User: The target is adenosylmethionine decarboxylase from an unclassified Prasinovirus.

Target sequence: MKHLIGLLEDCEIKTIQELDERMTRVAKFCEFTVVSQAFHQFEPFGATGVLVLAESHFSAHTYPEHRKVYLDVFCCSADFDPKKCAKIIEIIFGGKLEWQVVIR

Starting nanobody, numbered sequentially: QVQLVESGGGLVQAGGSLRLSCAASGSSFVLHAMGWYRQAPGKERELVAAIGRSGGSTYYADSVKGRFTISRDNAKNTVYLQMNSLKPEDTAVYYCAAHLYSTPYLYWGQGTQVTVSS

This is the structural model for those sequences.
Amino acid sequence: MKHLIGLLEDCEIKTIQELDERMTRVAKFCEFTVVSQAFHQFEPFGATGVLVLAESHFSAHTYPEHRKVYLDVFCCSADFDPKKCAKIIEIIFGGKLEWQVVIR
Amino acid sequence: QVQLVESGGGLVQAGGSLRLSCAASGSSFVLHAMGWYRQAPGKERELVAAIGRSGGSTYYADSVKGRFTISRDNAKNTVYLQMNSLKPEDTAVYYCAAHLYSTPYLYWGQGTQVTVSS
Repeated sequence: MKHLIGLLEDCEIKTIQELDERMTRVAKFCEFTVVSQAFHQFEPFGATGVLVLAESHFSAHTYPEHRKVYLDVFCCSADFDPKKCAKIIEIIFGGKLEWQVVIR
Repeated sequence: QVQLVESGGGLVQAGGSLRLSCAASGSSFVLHAMGWYRQAPGKERELVAAIGRSGGSTYYADSVKGRFTISRDNAKNTVYLQMNSLKPEDTAVYYCAAHLYSTPYLYWGQGTQVTVSS
């Protein structure tokens, strides 16, 4: 199974609403099926969240004070294309994604 | 509240070119990411190309790299797909899709048929 892990540079996300919108847009563009979600708001700002996918998860944790987002996409589908997913994340979140794939 | 309308599909011989257009219309909207998907009979829909709001960030499926070019005109709320060196395996219904800034919902067009004959 392929596990995309990544760090977005130059991306400032402060709130649950911002993170949810971006993560959900990536999921729809990549045609992942979202079955549930959980988010937490940090003070004064910053958020962490998980989208539960039909076949795995997509998680992200933001550090807006450093303009960074740490994220991962773990997908059990044989059709999962991490390179495609990484490009869509950059298109939708903005910033520059440094990423790698771990085979698990 | 937004409608996406594709145009430019049709029948073309292998090696030929087509330019697809997708215009968005409606009230009070701003487009975010846009893309082109295709679905051949009996196959799952696949993302062919995608483009961010600024036009600089793009994605292409490996099967179309170097042959297809996505572009957008934000003043016209239109995304384009220039398809060159067409092959019979490019035969599919091509769908335009877009996000708005106001909602995470992905809007879809009705699709336009592209048929490439040998």

All structures and binding outcomes here are computational estimates, and none has been measured.

What happens with Ala33Ser and Tyr59Arg in the nanobody?

Model: Predicted affinity falls sharply, and no reliable pose emerges. Ala33 lies against the target's Phe29, and Tyr59 against its Lys84 and Lys87. Serine adds polarity beside an aromatic ring, while arginine brings positive charge toward lysines, so either could be responsible. The starting design remains the template.

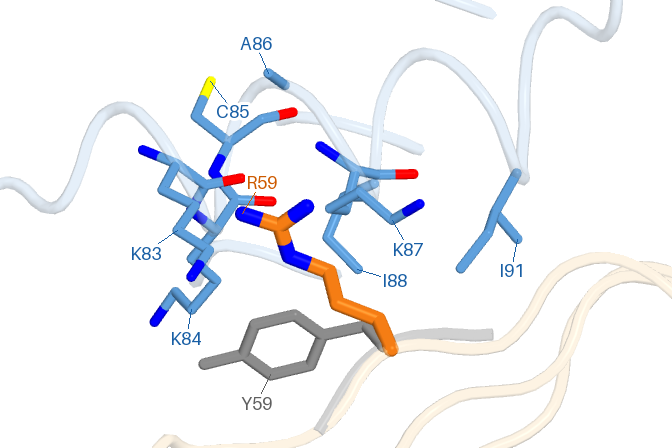
Tyr59Arg overlaid on the template's pose near target Lys84 and Lys87, with the old side chain gray, the new one orange and target residues blue. Dashes in these pictures mark polar contacts in a single prediction; a bond that most other predictions lack is treated as absent in the text.

User: What about Gly35Asp with Thr103Ile?

Model: This design scores far below the template, with no dependable pose. Gly35 grazes the target's Phe29, where a charged group may fit poorly. Thr103 hydrogen-bonds through its backbone to target Arg25, and isoleucine might disturb that CDR3 arrangement. Neither swap is kept.

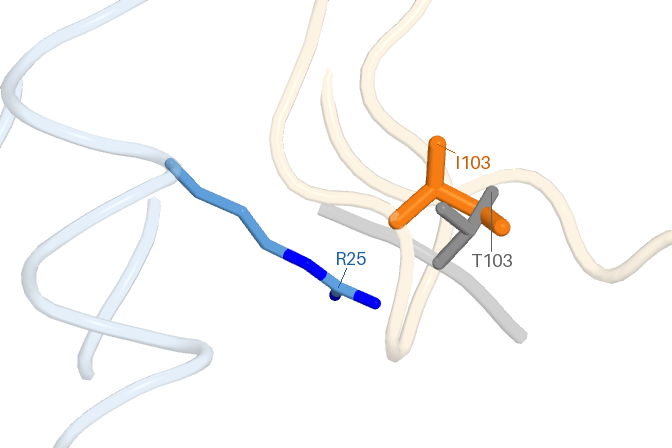
Thr103Ile overlaid on the template's pose beside target Arg25.

User: And Pro104Thr?

Model: It is predicted to boost binding and becomes the template. In CDR3, proline rests on the target's Thr24, whereas threonine also reaches Glu21 and Arg25. The binder's His32 gains contact with Arg25 too. Removing proline's rigid ring may let the loop settle along this helix.

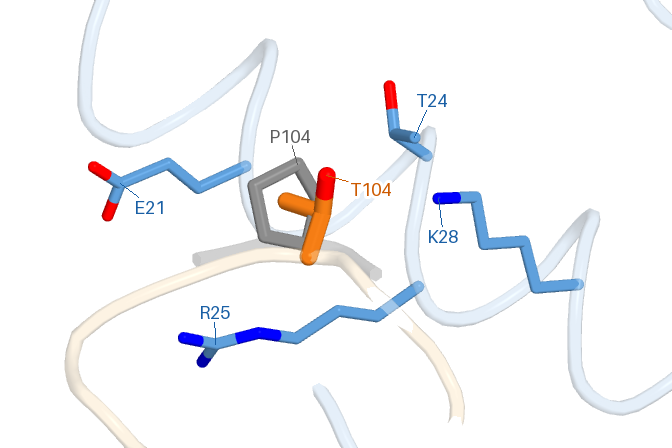
Pro104Thr with target Glu21, Thr24, Arg25 and Lys28.

User: How do Gly52Ala and Ser102Met fare?

Model: Predicted affinity falls, so both are dropped. In CDR2, alanine sits against the target's Ile91, which glycine only brushes. Methionine, like serine, hardly meets target Arg25. These contacts don't explain the decline.

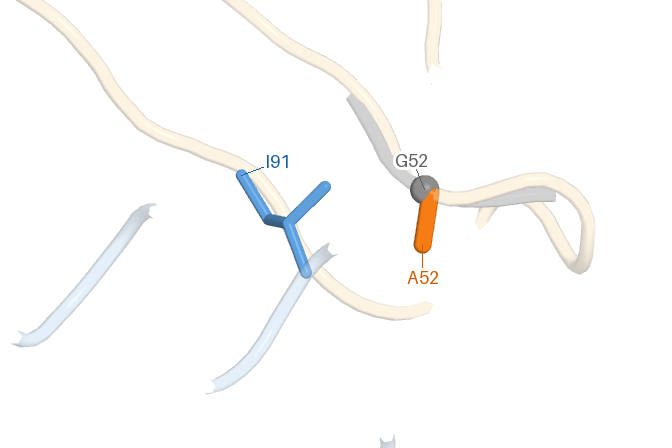
Gly52Ala beside target Ile91.

User: What does Tyr59Asp do alone?

Model: It is predicted to be severely damaging, leaving the pose uncertain and the template unchanged. A negative charge might seem suited to the target's Lys84 and Lys87, but lysines also have long hydrocarbon stems. Tyrosine's broad CDR2 ring probably covers these in a way that short aspartate cannot.

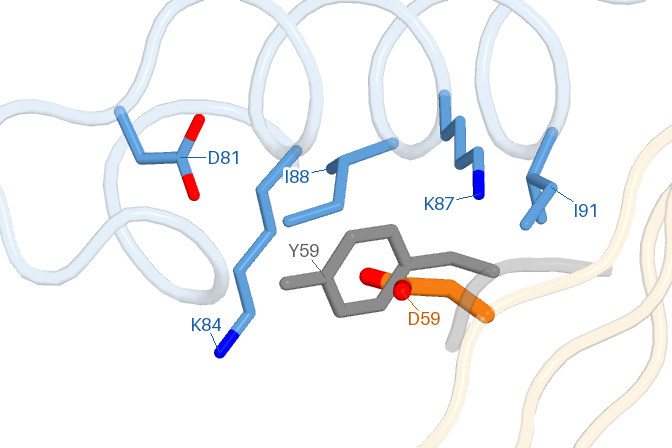
Tyr59Asp near target Asp81, Lys84, Lys87 and Ile88.

User: And Met34Ile with Ser57Gly?

Model: The pair scores below the template and is set aside. Position 34 in CDR1 only skims the target's Phe29 either way. Glycine gives up most of Ser57's contact with target Ile91, a plausible cost, though the effects aren't separated.

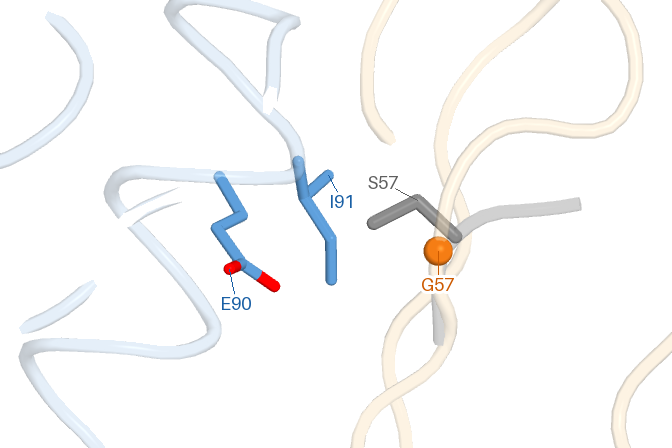
Ser57Gly beside target Glu90 and Ile91.

User: What about Tyr105Phe?

Model: It is predicted to be tolerated, with no real gain, so the template stands. Either ring makes only glancing contact from CDR3 with the target's Lys28, suggesting that the hydroxyl contributes little.

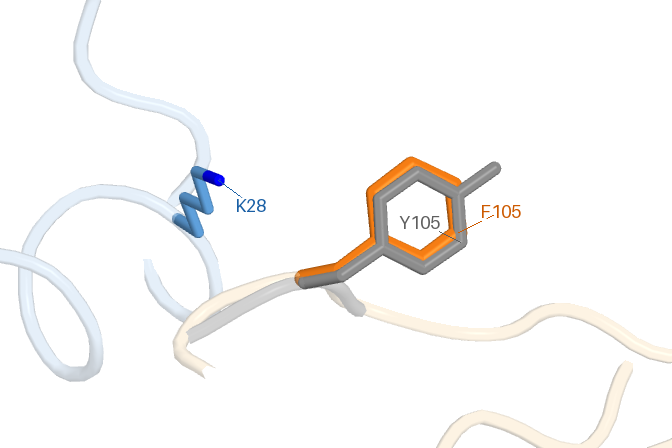
Tyr105Phe beside target Lys28.

User: How about His32Arg with Thr104Ser?

Model: Together they are predicted to diminish binding greatly, and the model finds no trustworthy pose. His32 in CDR1 contacts the target's Arg25 and Ile92, so arginine could be repelled by Arg25. Serine lacks the methyl group of Thr104, which lies along target Glu21, Thr24 and Arg25. Either may matter, and neither is kept.

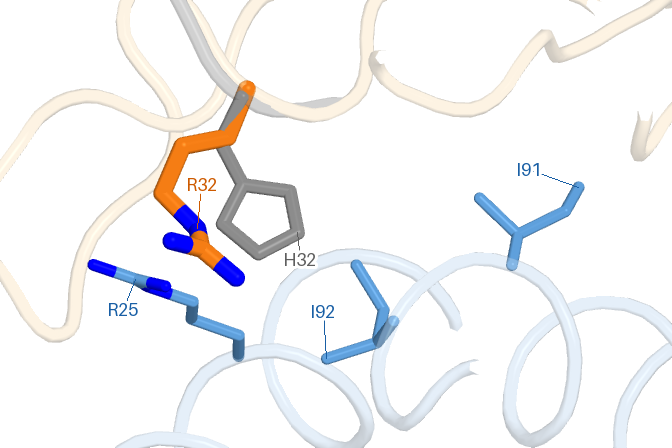
His32Arg overlaid on the template's pose near target Arg25, Ile91 and Ile92.

User: And Ser57Tyr?

Model: It scores far below the template and is discarded, with no convincing pose. Serine fits against the target's Ile91, and a large ring may need more room than this part of CDR2 offers.

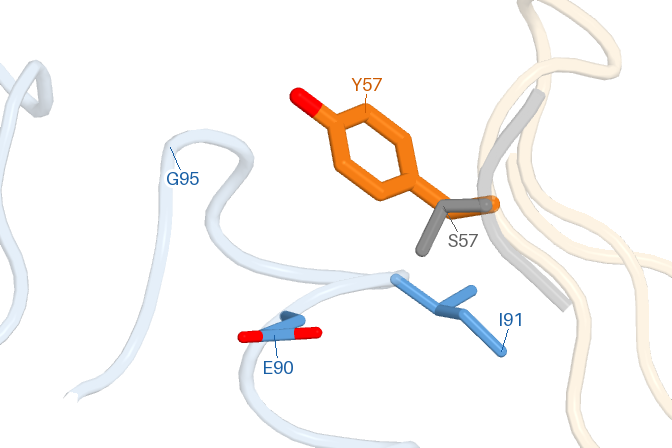
Ser57Tyr overlaid on the template's pose near target Glu90 and Ile91.

User: What comes of Tyr59His and Leu100Phe?

Model: Predicted affinity falls steeply and the placement becomes unreliable, so the template stays. Histidine offers the target's Lys84 and Lys87 a smaller, more polar ring. Leu100 bonds through its backbone to target Arg25, and phenylalanine might shift that stretch of CDR3. Their separate effects are unknown.

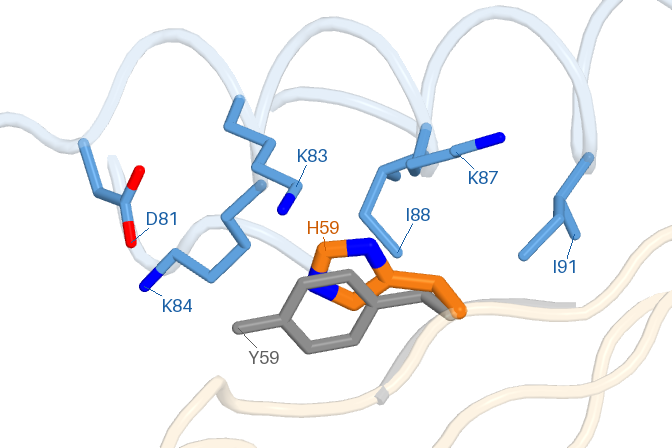
Tyr59His overlaid on the template's pose near target Lys84, Lys87 and Ile88.

User: What about Leu106Ile?

Model: This swap is predicted to be highly damaging and isn't retained. Leucine in CDR3 nestles against the target's Lys28 and Phe29, while the variant has no clear pose. Isoleucine is similarly hydrophobic but branches nearer the backbone, so shape probably matters here.

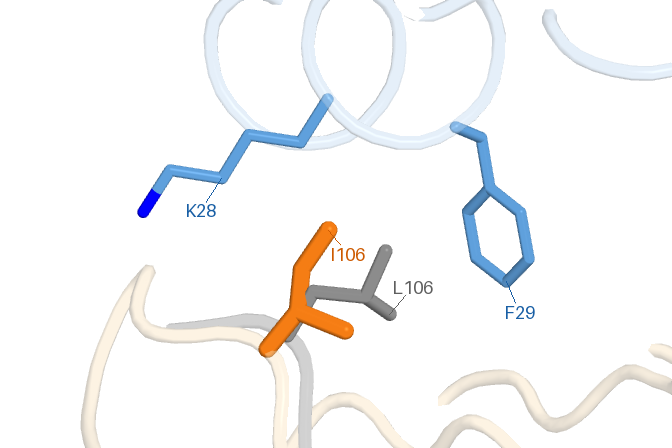
Leu106Ile beside target Lys28 and Phe29.

User: And Tyr59Gln with Ala97Gly?

Model: The design scores far below the template, lacks a credible pose and is dropped. Glutamine removes the aromatic surface facing the target's Lys84 and Lys87. Ala97 has no consistent target contact, though glycine could loosen the base of CDR3. Losing the ring would fit the earlier results at position 59.

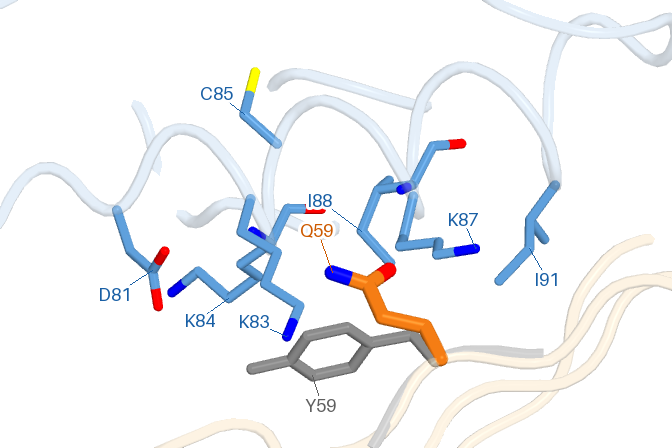
Tyr59Gln overlaid on the template's pose near target Lys84, Lys87 and Ile88.

User: How do His32Asp and Tyr101Ile fare?

Model: They are predicted to be advantageous, and both enter the template. Aspartate trades histidine's packing on the target's Arg25 and Ile92 for a salt bridge with Arg25. In CDR3, Ile101 loses Tyr101's backbone hydrogen bond to Arg25 and only brushes it. Charge pairing plausibly drives the gain, consistent with the poor showing of the Arg32 design, but neither swap is isolated.

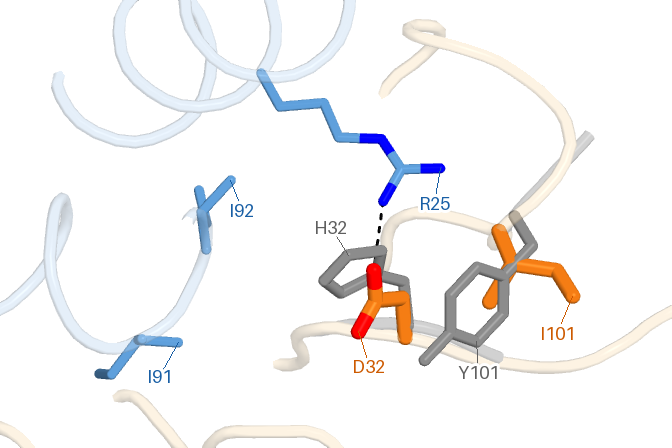
His32Asp and Tyr101Ile with target Arg25, Ile91 and Ile92.

User: What about Gly52Ser with His99Phe?

Model: Predicted affinity rises, making this the template. Ser52 closes onto the target's Ile91. In CDR3, Phe99 gives up histidine's hydrogen bond to the backbone of target Arg25, but keeps the packing on Arg25 and Phe29 and adds Lys28 and Ile92.

Elsewhere, the binder's Asp32 now also packs against Arg25, its Tyr59 reaches target Ile88, and its Ser102 backbone bonds to target Glu21. Binder Leu47 and Ala50 lose contact with Phe29. A hydrophobic ring may suit this largely nonpolar patch, especially since the Ala52 design also met Ile91 yet scored lower. Still, the credit belongs to the pair.

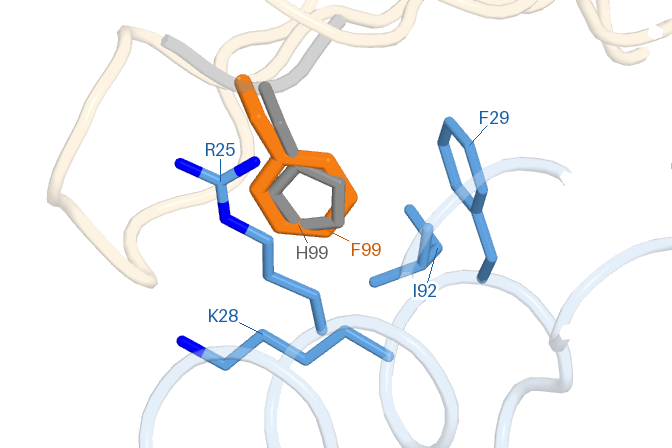
His99Phe with target Arg25, Lys28, Phe29 and Ile92.

User: And Ile101Arg with Ser102Asp?

Model: Predicted affinity holds about level, so the template is unchanged. Position 101 stays at the fringe of the target's Glu21 and Arg25. Asp102 preserves the backbone hydrogen bond to Glu21 while placing a like charge nearby. Backbone bonding may matter more here than side-chain identity, or the swaps may offset each other.

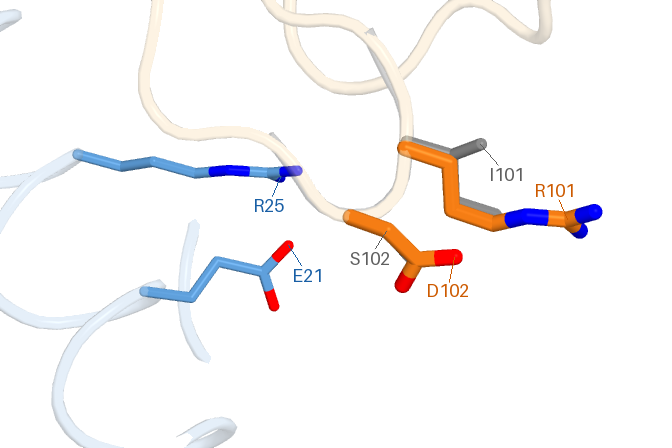
Ile101Arg and Ser102Asp near target Glu21 and Arg25.

User: What does Ser57Asn do?

Model: It scores about even with the template and isn't adopted. Asparagine maintains the contact with the target's Ile91, and the binder's Lys65 no longer sits close to the like-charged target Lys83. Given the glycine and tyrosine designs, a modest side chain seems to suit position 57.

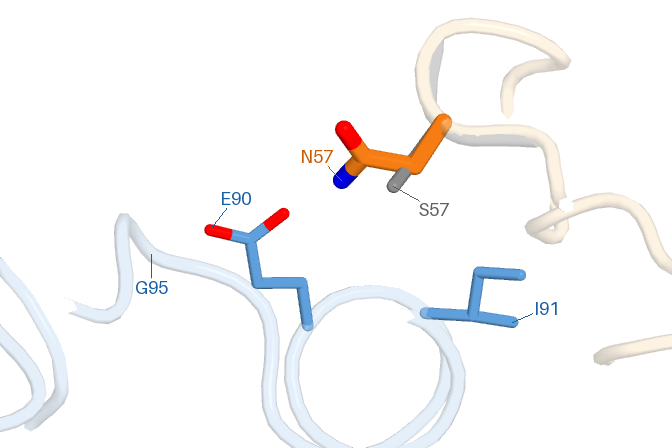
Ser57Asn beside target Glu90 and Ile91.

User: Which design is best overall?

Model: The one carrying His32Asp, Gly52Ser, His99Phe, Tyr101Ile and Pro104Thr. It scores far above the starting nanobody, and its predicted interface is confident.

Final sequence: QVQLVESGGGLVQAGGSLRLSCAASGSSFVLDAMGWYRQAPGKERELVAAISRSGGSTYYADSVKGRFTISRDNAKNTVYLQMNSLKPEDTAVYYCAAFLISTTYLYWGQGTQVTVSS

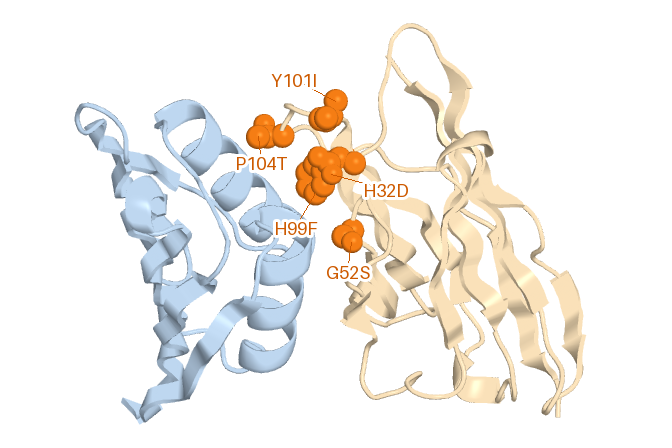
The whole final complex, with the target pale blue, the binder pale orange and side chains that differ from the start as orange spheres.

User: What does this target want from a binder?

Model: The predictions favor covering the helical surface around the target's Phe29, Ile88, Ile91 and Ile92 while pairing with nearby charges. On the binder, that means small Ala33 and hydrophobic Phe99 and Leu106 against Phe29, and aromatic Tyr59 across target Lys84, Lys87 and Ile88. Compact residues at binder positions 52 and 57 meet Ile91.

The favored design sets acidic Asp32 against target Arg25. Its Thr104 lies along target Glu21 and Thr24, and its CDR3 backbone hydrogen-bonds to Glu21, Arg25 and Lys28. In the unchanged framework, Tyr37 bonds to the backbone of target Phe29, Arg45 pairs with target Glu31, and Leu47 rests on target Lys84 and Ile88.

The predictions argue most clearly against aspartate at binder position 59, a bulky ring at 57 and isoleucine at 106. Paired swaps also caution against other replacements of Tyr59, positive charge at 32, and added polarity at 33 or 35 beside the target's Phe29.